Interviewer: How does a small protein grip a surface made largely of loops, where exposed backbone needs hydrogen-bond partners and nonpolar side chains lie between charged ones? That is the problem at this site on thioredoxin from Actinomycetes.

The target sequence is: MSDIVACVGCGQRNRIRPIATGTPVCGKCRKPLPWITVADDVTFAGIVEQSPLPVVVDLWAAWCMPCRMVGPALEQVARDLAGRVKLVKVDVDRAPVLSRRFAVQAVPTLLVMKGGEVEARQSGAAPAAVLRRWVEQALSL

The starting 87-residue minibinder is: REGPFEFRARIRAALIDRPVPNVLTPSRVAELVEQAAEQLNRSDDGPFASMSLRVTRDGKIFHVEIVLVRRADGSPLFARVEVEDAD

Computed backbone of the complex, before any changes:
Amino acid sequence: MSDIVACVGCGQRNRIRPIATGTPVCGKCRKPLPWITVADDVTFAGIVEQSPLPVVVDLWAAWCMPCRMVGPALEQVARDLAGRVKLVKVDVDRAPVLSRRFAVQAVPTLLVMKGGEVEARQSGAAPAAVLRRWVEQALSL
Amino acid sequence: REGPFEFRARIRAALIDRPVPNVLTPSRVAELVEQAAEQLNRSDDGPFASMSLRVTRDGKIFHVEIVLVRRADGSPLFARVEVEDAD
């Protein structure tokens, strides 16, 4: 996962860390940057539960064909809602504790989390516009 | 309007001659399809819903993909279930 993101407003390359106390903004033009990262059993608490933004969690697996559509769709949602949400991807085959904690039976399993609590849960793939609406409704945006 | 019980019964009746190992019963498939259909209904304007599951039976691993496609008139839902050996 690259931690360098080009600002869509001015082209400035910015480093975005998985954990930070504030929301990422472009160092040059101050536009919000999409916050997309990965987590596992070890890093989830810091990356997701201590996030300054609500988090969309994408629980996926390599063998999951629908997951190949959802990943890019959620990245588009993270770009569209830059400054409002953080996207965190979790490979359930490399995160058995999280898979058990969230009782993952089907992939993709999507969570909207705020302050360490699950605000919404959805299983299955959908187009980016549908997923964006789902996230917005869960967060009252 | 068709309820969850009637929907499950219709899906069970429609499941015929699957080249599916005996890992999924018609009842279990109907439950999974209903779960996918509930997601599609929440999306209202979504043209499909799909999900994958890992099912273990008798030491063998199967990947099950369930796809629902909303028909142009909004119903009835069409469901396709595919099962692959992962071993």

Designer: All the complexes here are models, so both structures and binding outcomes are computed, not measured. Initially, the binder's first strand forms backbone hydrogen bonds with target Val107 and Ala125, and salt bridges reach target Asp93 and Arg133. Each step mutates the binder and is compared with the template, the best design so far.

Interviewer: What happens with Gln39→Trp/Ser52→Glu/Leu53→Phe/Glu65→Val?

Designer: Gln39 hydrogen-bonds to the backbone of target Ser123 and Gly124. Ser52 lies against target Trp63 and Cys64, Leu53 against Ala106, and Glu65 against Pro66. The variant ranks about level, and the template stays. Its placement on the target is uncertain, so it says little about any one mutation.

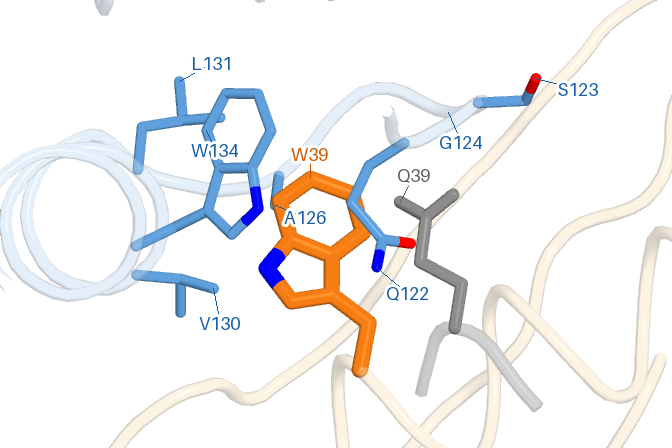
Gln39→Trp near target Gln122, Ser123 and Gly124, with the old side chain gray, the new one orange and target residues blue. These views use one predicted model apiece and draw its polar contacts as dashes; a bond that most other predictions lack is treated as absent in the text.

Interviewer: And Phe48→Trp/Ser52→Ala, both in the first strand?

Designer: Phe48 touches target Met69, while Ser52 supplies the backbone bond to target Val107. Predicted binding is improved, making this the template. Trp48 spans target Met69, Ala125, Ala126 and Pro127, and Ala52 keeps the backbone bond while adding Pro66. A broader ring and a methyl group plausibly suit these nonpolar surfaces, though their contributions cannot be separated.

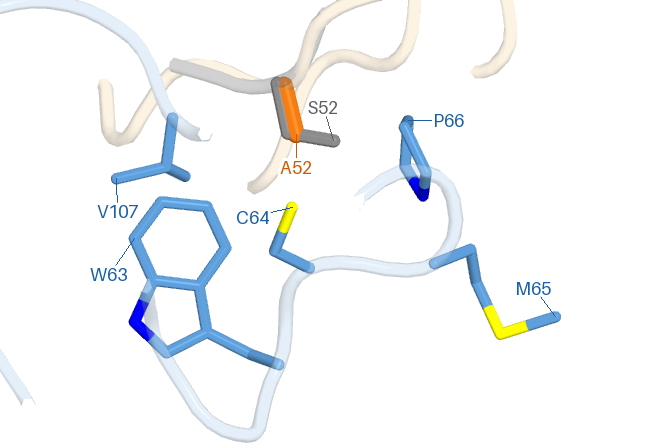
Ser52→Ala beside target Trp63, Cys64, Pro66 and Val107.

Interviewer: What about Arg28→Asp/Ser43→Asp/Gly46→Gln/Ser50→Ala?

Designer: Arg28, in the second helix, has no lasting target contact. Loop residues Ser43 and Gly46 graze target Gln122 and Val130, respectively. Ser50 meets target Pro66 and bonds to Ala125 through its backbone. The set is predicted to be beneficial and carries forward. Asp43 forms a salt bridge with target Arg133, Gln46 rests on Ala126 and Val130, Ala50 preserves serine's contacts, and Asp28 stays off the interface. Better engagement of the loop may explain the gain, but no mutation is isolated.

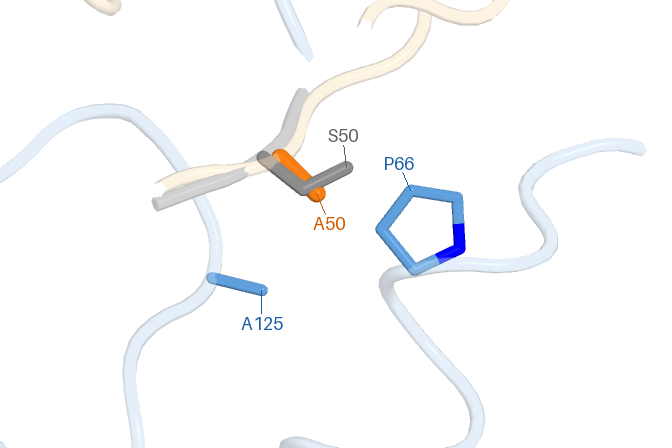
Ser50→Ala with target Pro66 and Ala125.

Interviewer: How does Leu53→Phe fare alone?

Designer: In this template, Leu53 lies against target Gln105 and Ala106. Predicted affinity is higher, so Phe53 is kept. It touches the same residues, and binder Gln39 recovers a hydrogen bond to the backbone of target Ser123. The flat ring may cover this stretch of loop better than branched leucine.

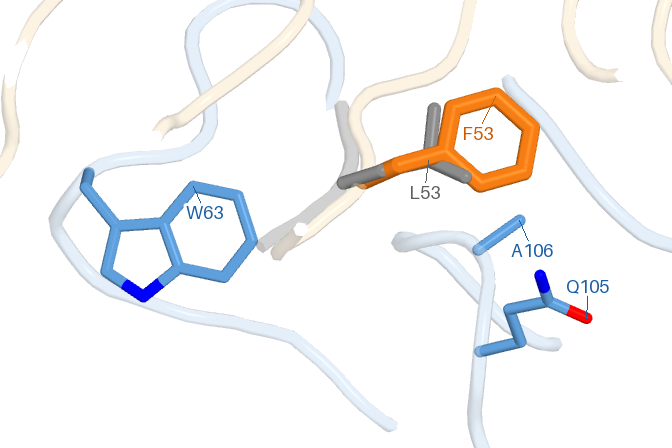
Leu53→Phe near target Trp63, Gln105 and Ala106.

Interviewer: Next comes Gln39→Met/Ala50→Leu/Arg54→Tyr/Glu65→Lys.

Designer: Gln39 bonds to target Ser123, Ala50 and Glu65 touch target Pro66, and Arg54 leans on target Trp63 while pairing with Asp93. This is a far poorer predicted binder, with no reliable placement, and it is dropped. Removing a hydrogen-bonding amide and a salt-bridging charge could both hurt, as could extra bulk at position 50.

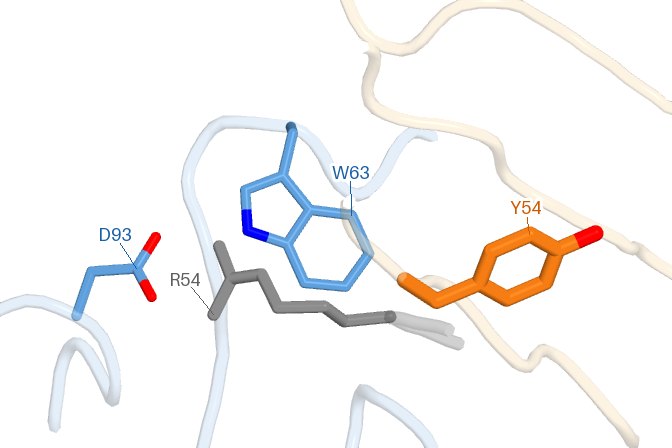
Arg54→Tyr near target Trp63 and Asp93, with the variant laid onto the earlier design's pose.

Interviewer: What does Glu65→Thr/Asp87→Asn do?

Designer: Glu65, in the second strand, contacts target Pro66, while the terminal Asp87 has no regular partner. The pair ranks higher and joins the template. Thr65 still meets Pro66, Asn87 remains free, and binder Met51 loses touch with target Ser123. The contacts offer no clear explanation, although threonine favors strands and puts no charge beside the proline.

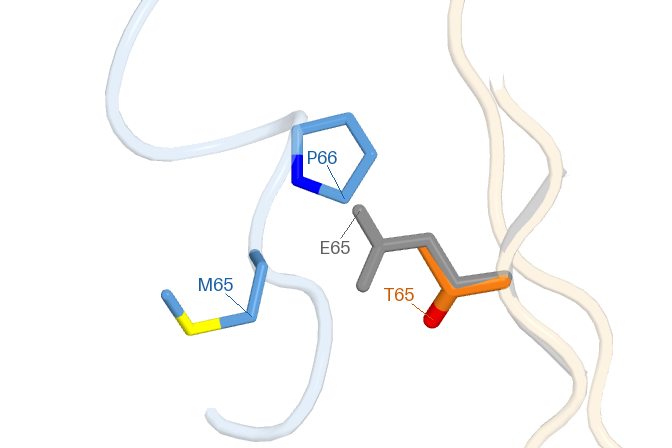
Glu65→Thr beside target Met65 and Pro66.

Interviewer: And Phe5→Val/Phe53→Leu?

Designer: Phe5, in the first helix, is off the interface, whereas Phe53 covers target Gln105 and Ala106. Predicted binding is reduced, so neither is adopted. Val5 makes no steady contact, and Leu53 holds only Ala106. Losing Gln105 may matter, but position 5 could also contribute.

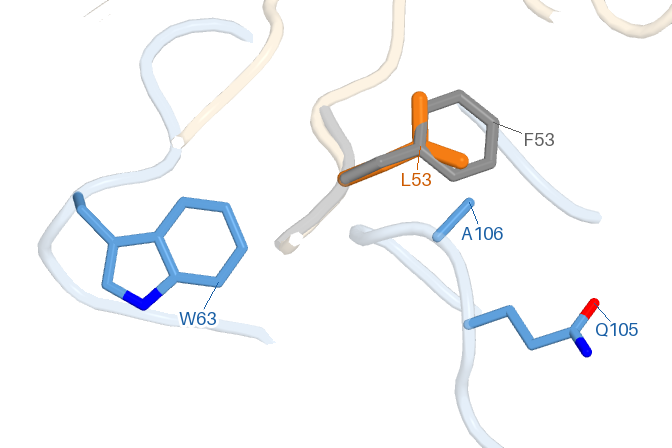
Phe53→Leu near target Trp63, Gln105 and Ala106.

Interviewer: What of Phe53→Leu by itself?

Designer: It removes the same ring from target Gln105 and Ala106, and it is predicted to be deleterious. Leucine again keeps only Ala106, even as binder Met51 regains target Ser123. The preference for phenylalanine holds in both directions, probably through fuller coverage, and Phe53 stays.

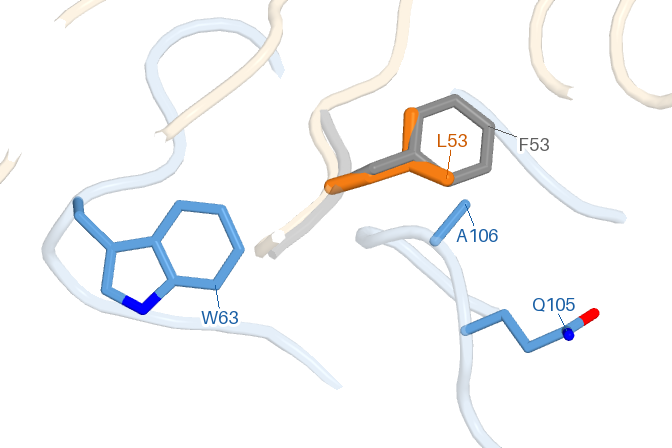
The single mutation Phe53→Leu, with target Trp63, Gln105 and Ala106.

Interviewer: How about Met51→Gly?

Designer: Met51 rests on target Ala106 and Gly124, between the strand's backbone anchors. Predicted affinity is lower, and methionine is retained. Gly51 only brushes target Pro66 and Val107. Binder Gln39 abandons target Ser123 to bond with Gln105, while binder Leu40 meets Ser123. Glycine probably leaves a gap and loosens the strand.

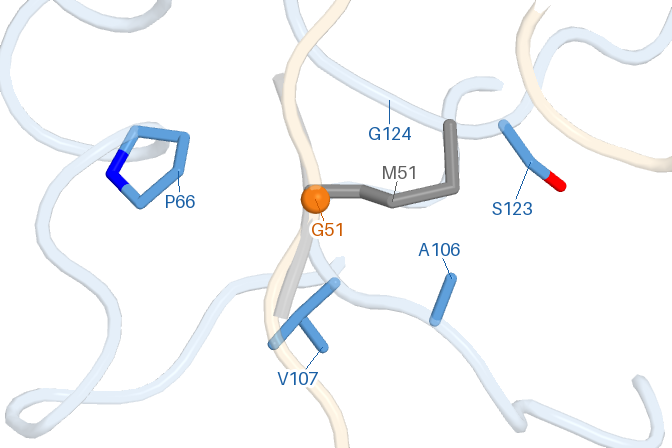
Met51→Gly among target Pro66, Ala106, Val107, Ser123 and Gly124.

Interviewer: Then there is Ala50→Leu/Met51→Gln/Ala52→Leu/Phe53→Ala.

Designer: These adjacent residues make the backbone bonds to target Ala125 and Val107 and touch, among others, Trp63, Pro66 and Ala106. The variant ranks far lower and is discarded. No dependable binding arrangement emerges. I suspect the leucines crowd the close approach while Gln51 and Ala53 give up nonpolar coverage, but the blame cannot be divided.

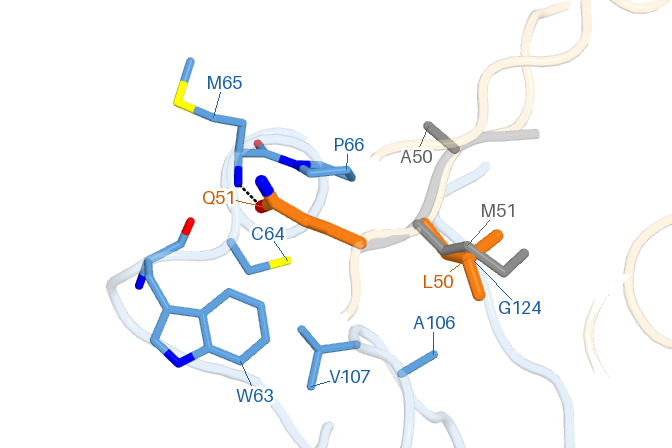
Met51→Gln and Ala50→Leu near target Trp63, Pro66, Ala106, Val107 and Gly124.

Interviewer: What follows from Asp17→Thr/Thr25→Glu?

Designer: Neither Asp17, in the first helix, nor Thr25, in a loop, touches the target consistently. Predicted binding is essentially unchanged, as is the template. The replacements also stay clear of the target, which likely explains their lack of effect.

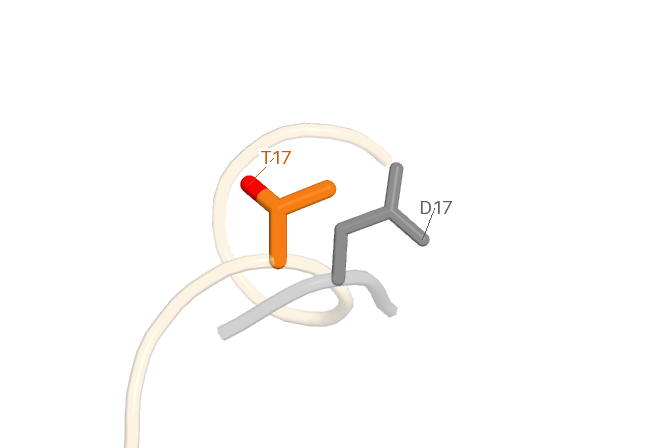
Asp17→Thr, with no target residue close enough to draw.

Interviewer: And Gln39→Arg/Ala49→Glu/Ala52→Leu/Thr65→Met?

Designer: Gln39 bonds to target Ser123, Ala49 skims Ala125, Ala52 sits against Trp63 and Cys64, and Thr65 meets Pro66. Predicted binding is greatly reduced, so the set is rejected. Arg39 loses the hydrogen bond, Glu49 makes only glancing contacts, and binder Phe53 loses target Gln105. Leu52 keeps its backbone bond and adds target Pro66, and binder Met65 touches target Met65 and Pro66. Leucine can therefore be accommodated, though added bulk may shift the strand. The lost bond at position 39 is another suspect.

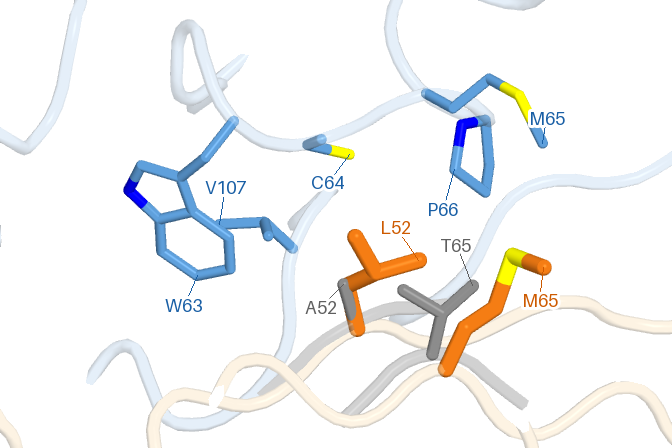
Ala52→Leu and Thr65→Met near target Trp63, Cys64, Met65, Pro66 and Val107.

Interviewer: What about Gln35→Ile/Asp43→Gly/Ala49→Arg/His63→Leu?

Designer: Gln35 and Ala49 lightly touch target Gln105 and Ala125, respectively. Asp43 pairs with target Arg133, and His63 lies on target Trp63. Together the mutations are predicted to be neutral, and the template stands. Gly43 loses the salt bridge, and binder Gln46 loses target Ala126. However, Arg49 hydrogen-bonds to target Gln122 and the backbone of Ser123 and Gly124, and binder Arg42 bonds to the backbone of target Arg121. Ile35 and Leu63 keep their predecessors' contacts. Gains and losses may cancel.

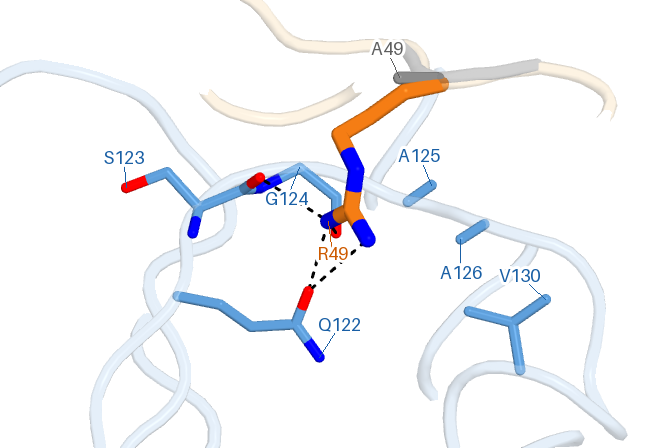
Ala49→Arg beside target Gln122, Ser123 and Gly124.

Interviewer: How does Gln39→Leu fare?

Designer: Gln39 reaches from the second helix to touch target Ser123 and hydrogen-bond with its backbone. The mutant is a poorer predicted binder and is set aside. Leu39 contacts target Gln122 and Gly124 but has no polar tip, suggesting that nonpolar contact cannot replace the hydrogen bond here.

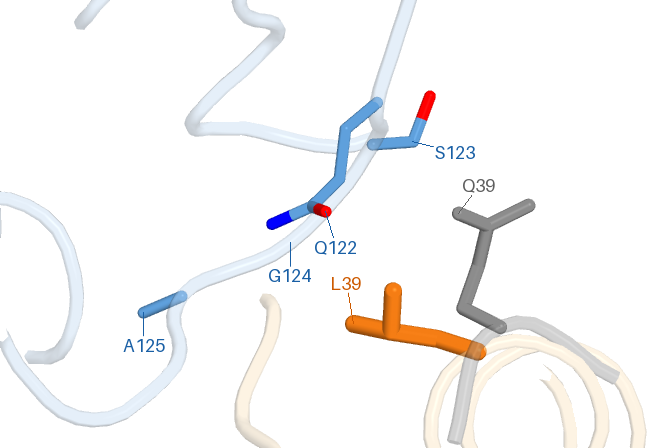
Gln39→Leu near target Gln122, Ser123 and Gly124.

Interviewer: And Ala13→Ile/Glu34→Arg/Met51→Gly/Phe53→Leu?

Designer: Helical residues Ala13 and Glu34 are off the interface. Met51 covers target Ala106 and Gly124, and Phe53 covers Gln105 and Ala106. The combination ranks lower and is not kept. Ile13 and Arg34 find no partners, Gly51 scarcely reaches the target, Leu53 loses Gln105, and binder Gln39 no longer rests against target Ser123. The strand mutations are the likely cause, since each is predicted to be deleterious alone.

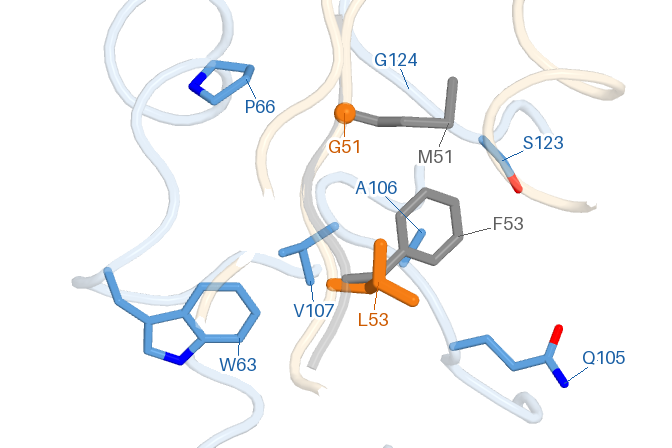
Met51→Gly and Phe53→Leu near target Gln105, Ala106, Val107 and Gly124.

Interviewer: What does Gln39→Glu do?

Designer: It replaces the amide bonded to target Ser123 with a similarly shaped carboxylate. Predicted affinity is about the same, so Gln39 remains. Glu39 preserves both the contact and the backbone hydrogen bond, and binder Arg42 gains a bond to the backbone of target Arg121. Reach and the ability to accept a hydrogen bond seem to matter more here than charge.

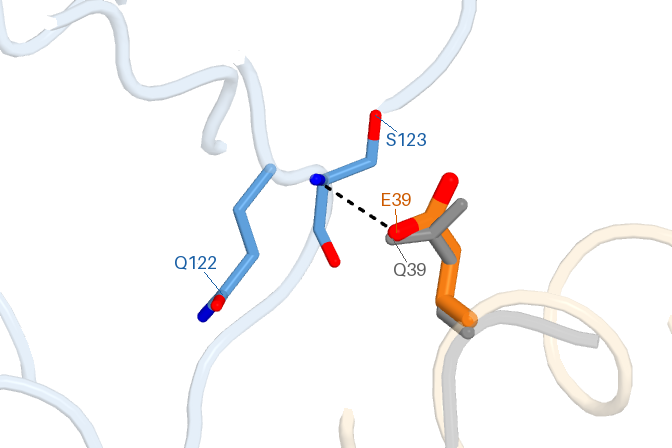
Gln39→Glu beside target Gln122 and Ser123.

Interviewer: Which design is best overall?

Designer: The template from the sixth step, a far better predicted binder than the start, with a confidently modelled interface. It carries Arg28→Asp/Ser43→Asp/Gly46→Gln/Phe48→Trp/Ser50→Ala/Ser52→Ala/Leu53→Phe/Glu65→Thr/Asp87→Asn.

Its sequence is: REGPFEFRARIRAALIDRPVPNVLTPSDVAELVEQAAEQLNRDDDQPWAAMAFRVTRDGKIFHVTIVLVRRADGSPLFARVEVEDAN

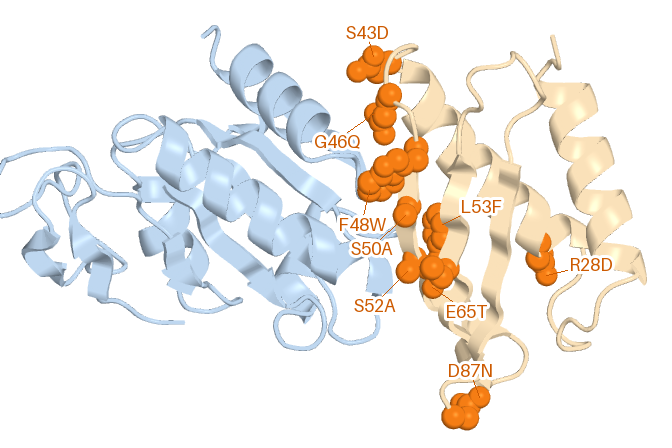
The final complex, with the target pale blue, the binder pale orange and side chains that differ from the start as orange spheres.

Interviewer: So what does this target want from a binder?

Designer: The predictions favor a closely fitted strand, with binder positions 50 and 52 bonding through their backbones to target Ala125 and Val107. Single mutations give the clearest preferences: methionine over glycine at 51, phenylalanine over leucine at 53, and glutamine or glutamate over leucine at 39, facing the backbone of target Ser123.

Grouped mutations suggest alanine at 50 and 52, a broad ring at 48 over target Met69 and Pro127, and threonine at 65 beside target Pro66. Around them, binder Gln46 covers target Ala126 and Val130, while binder Arg54 and Asp43 pair with target Asp93 and Arg133, although the latter bridge appears replaceable.

The predictions argue against stripping nonpolar coverage from 51 or 53 and against losing the hydrogen bond at 39. More tentatively, they disfavor bulky side chains at 50 and 52, where the two backbones meet.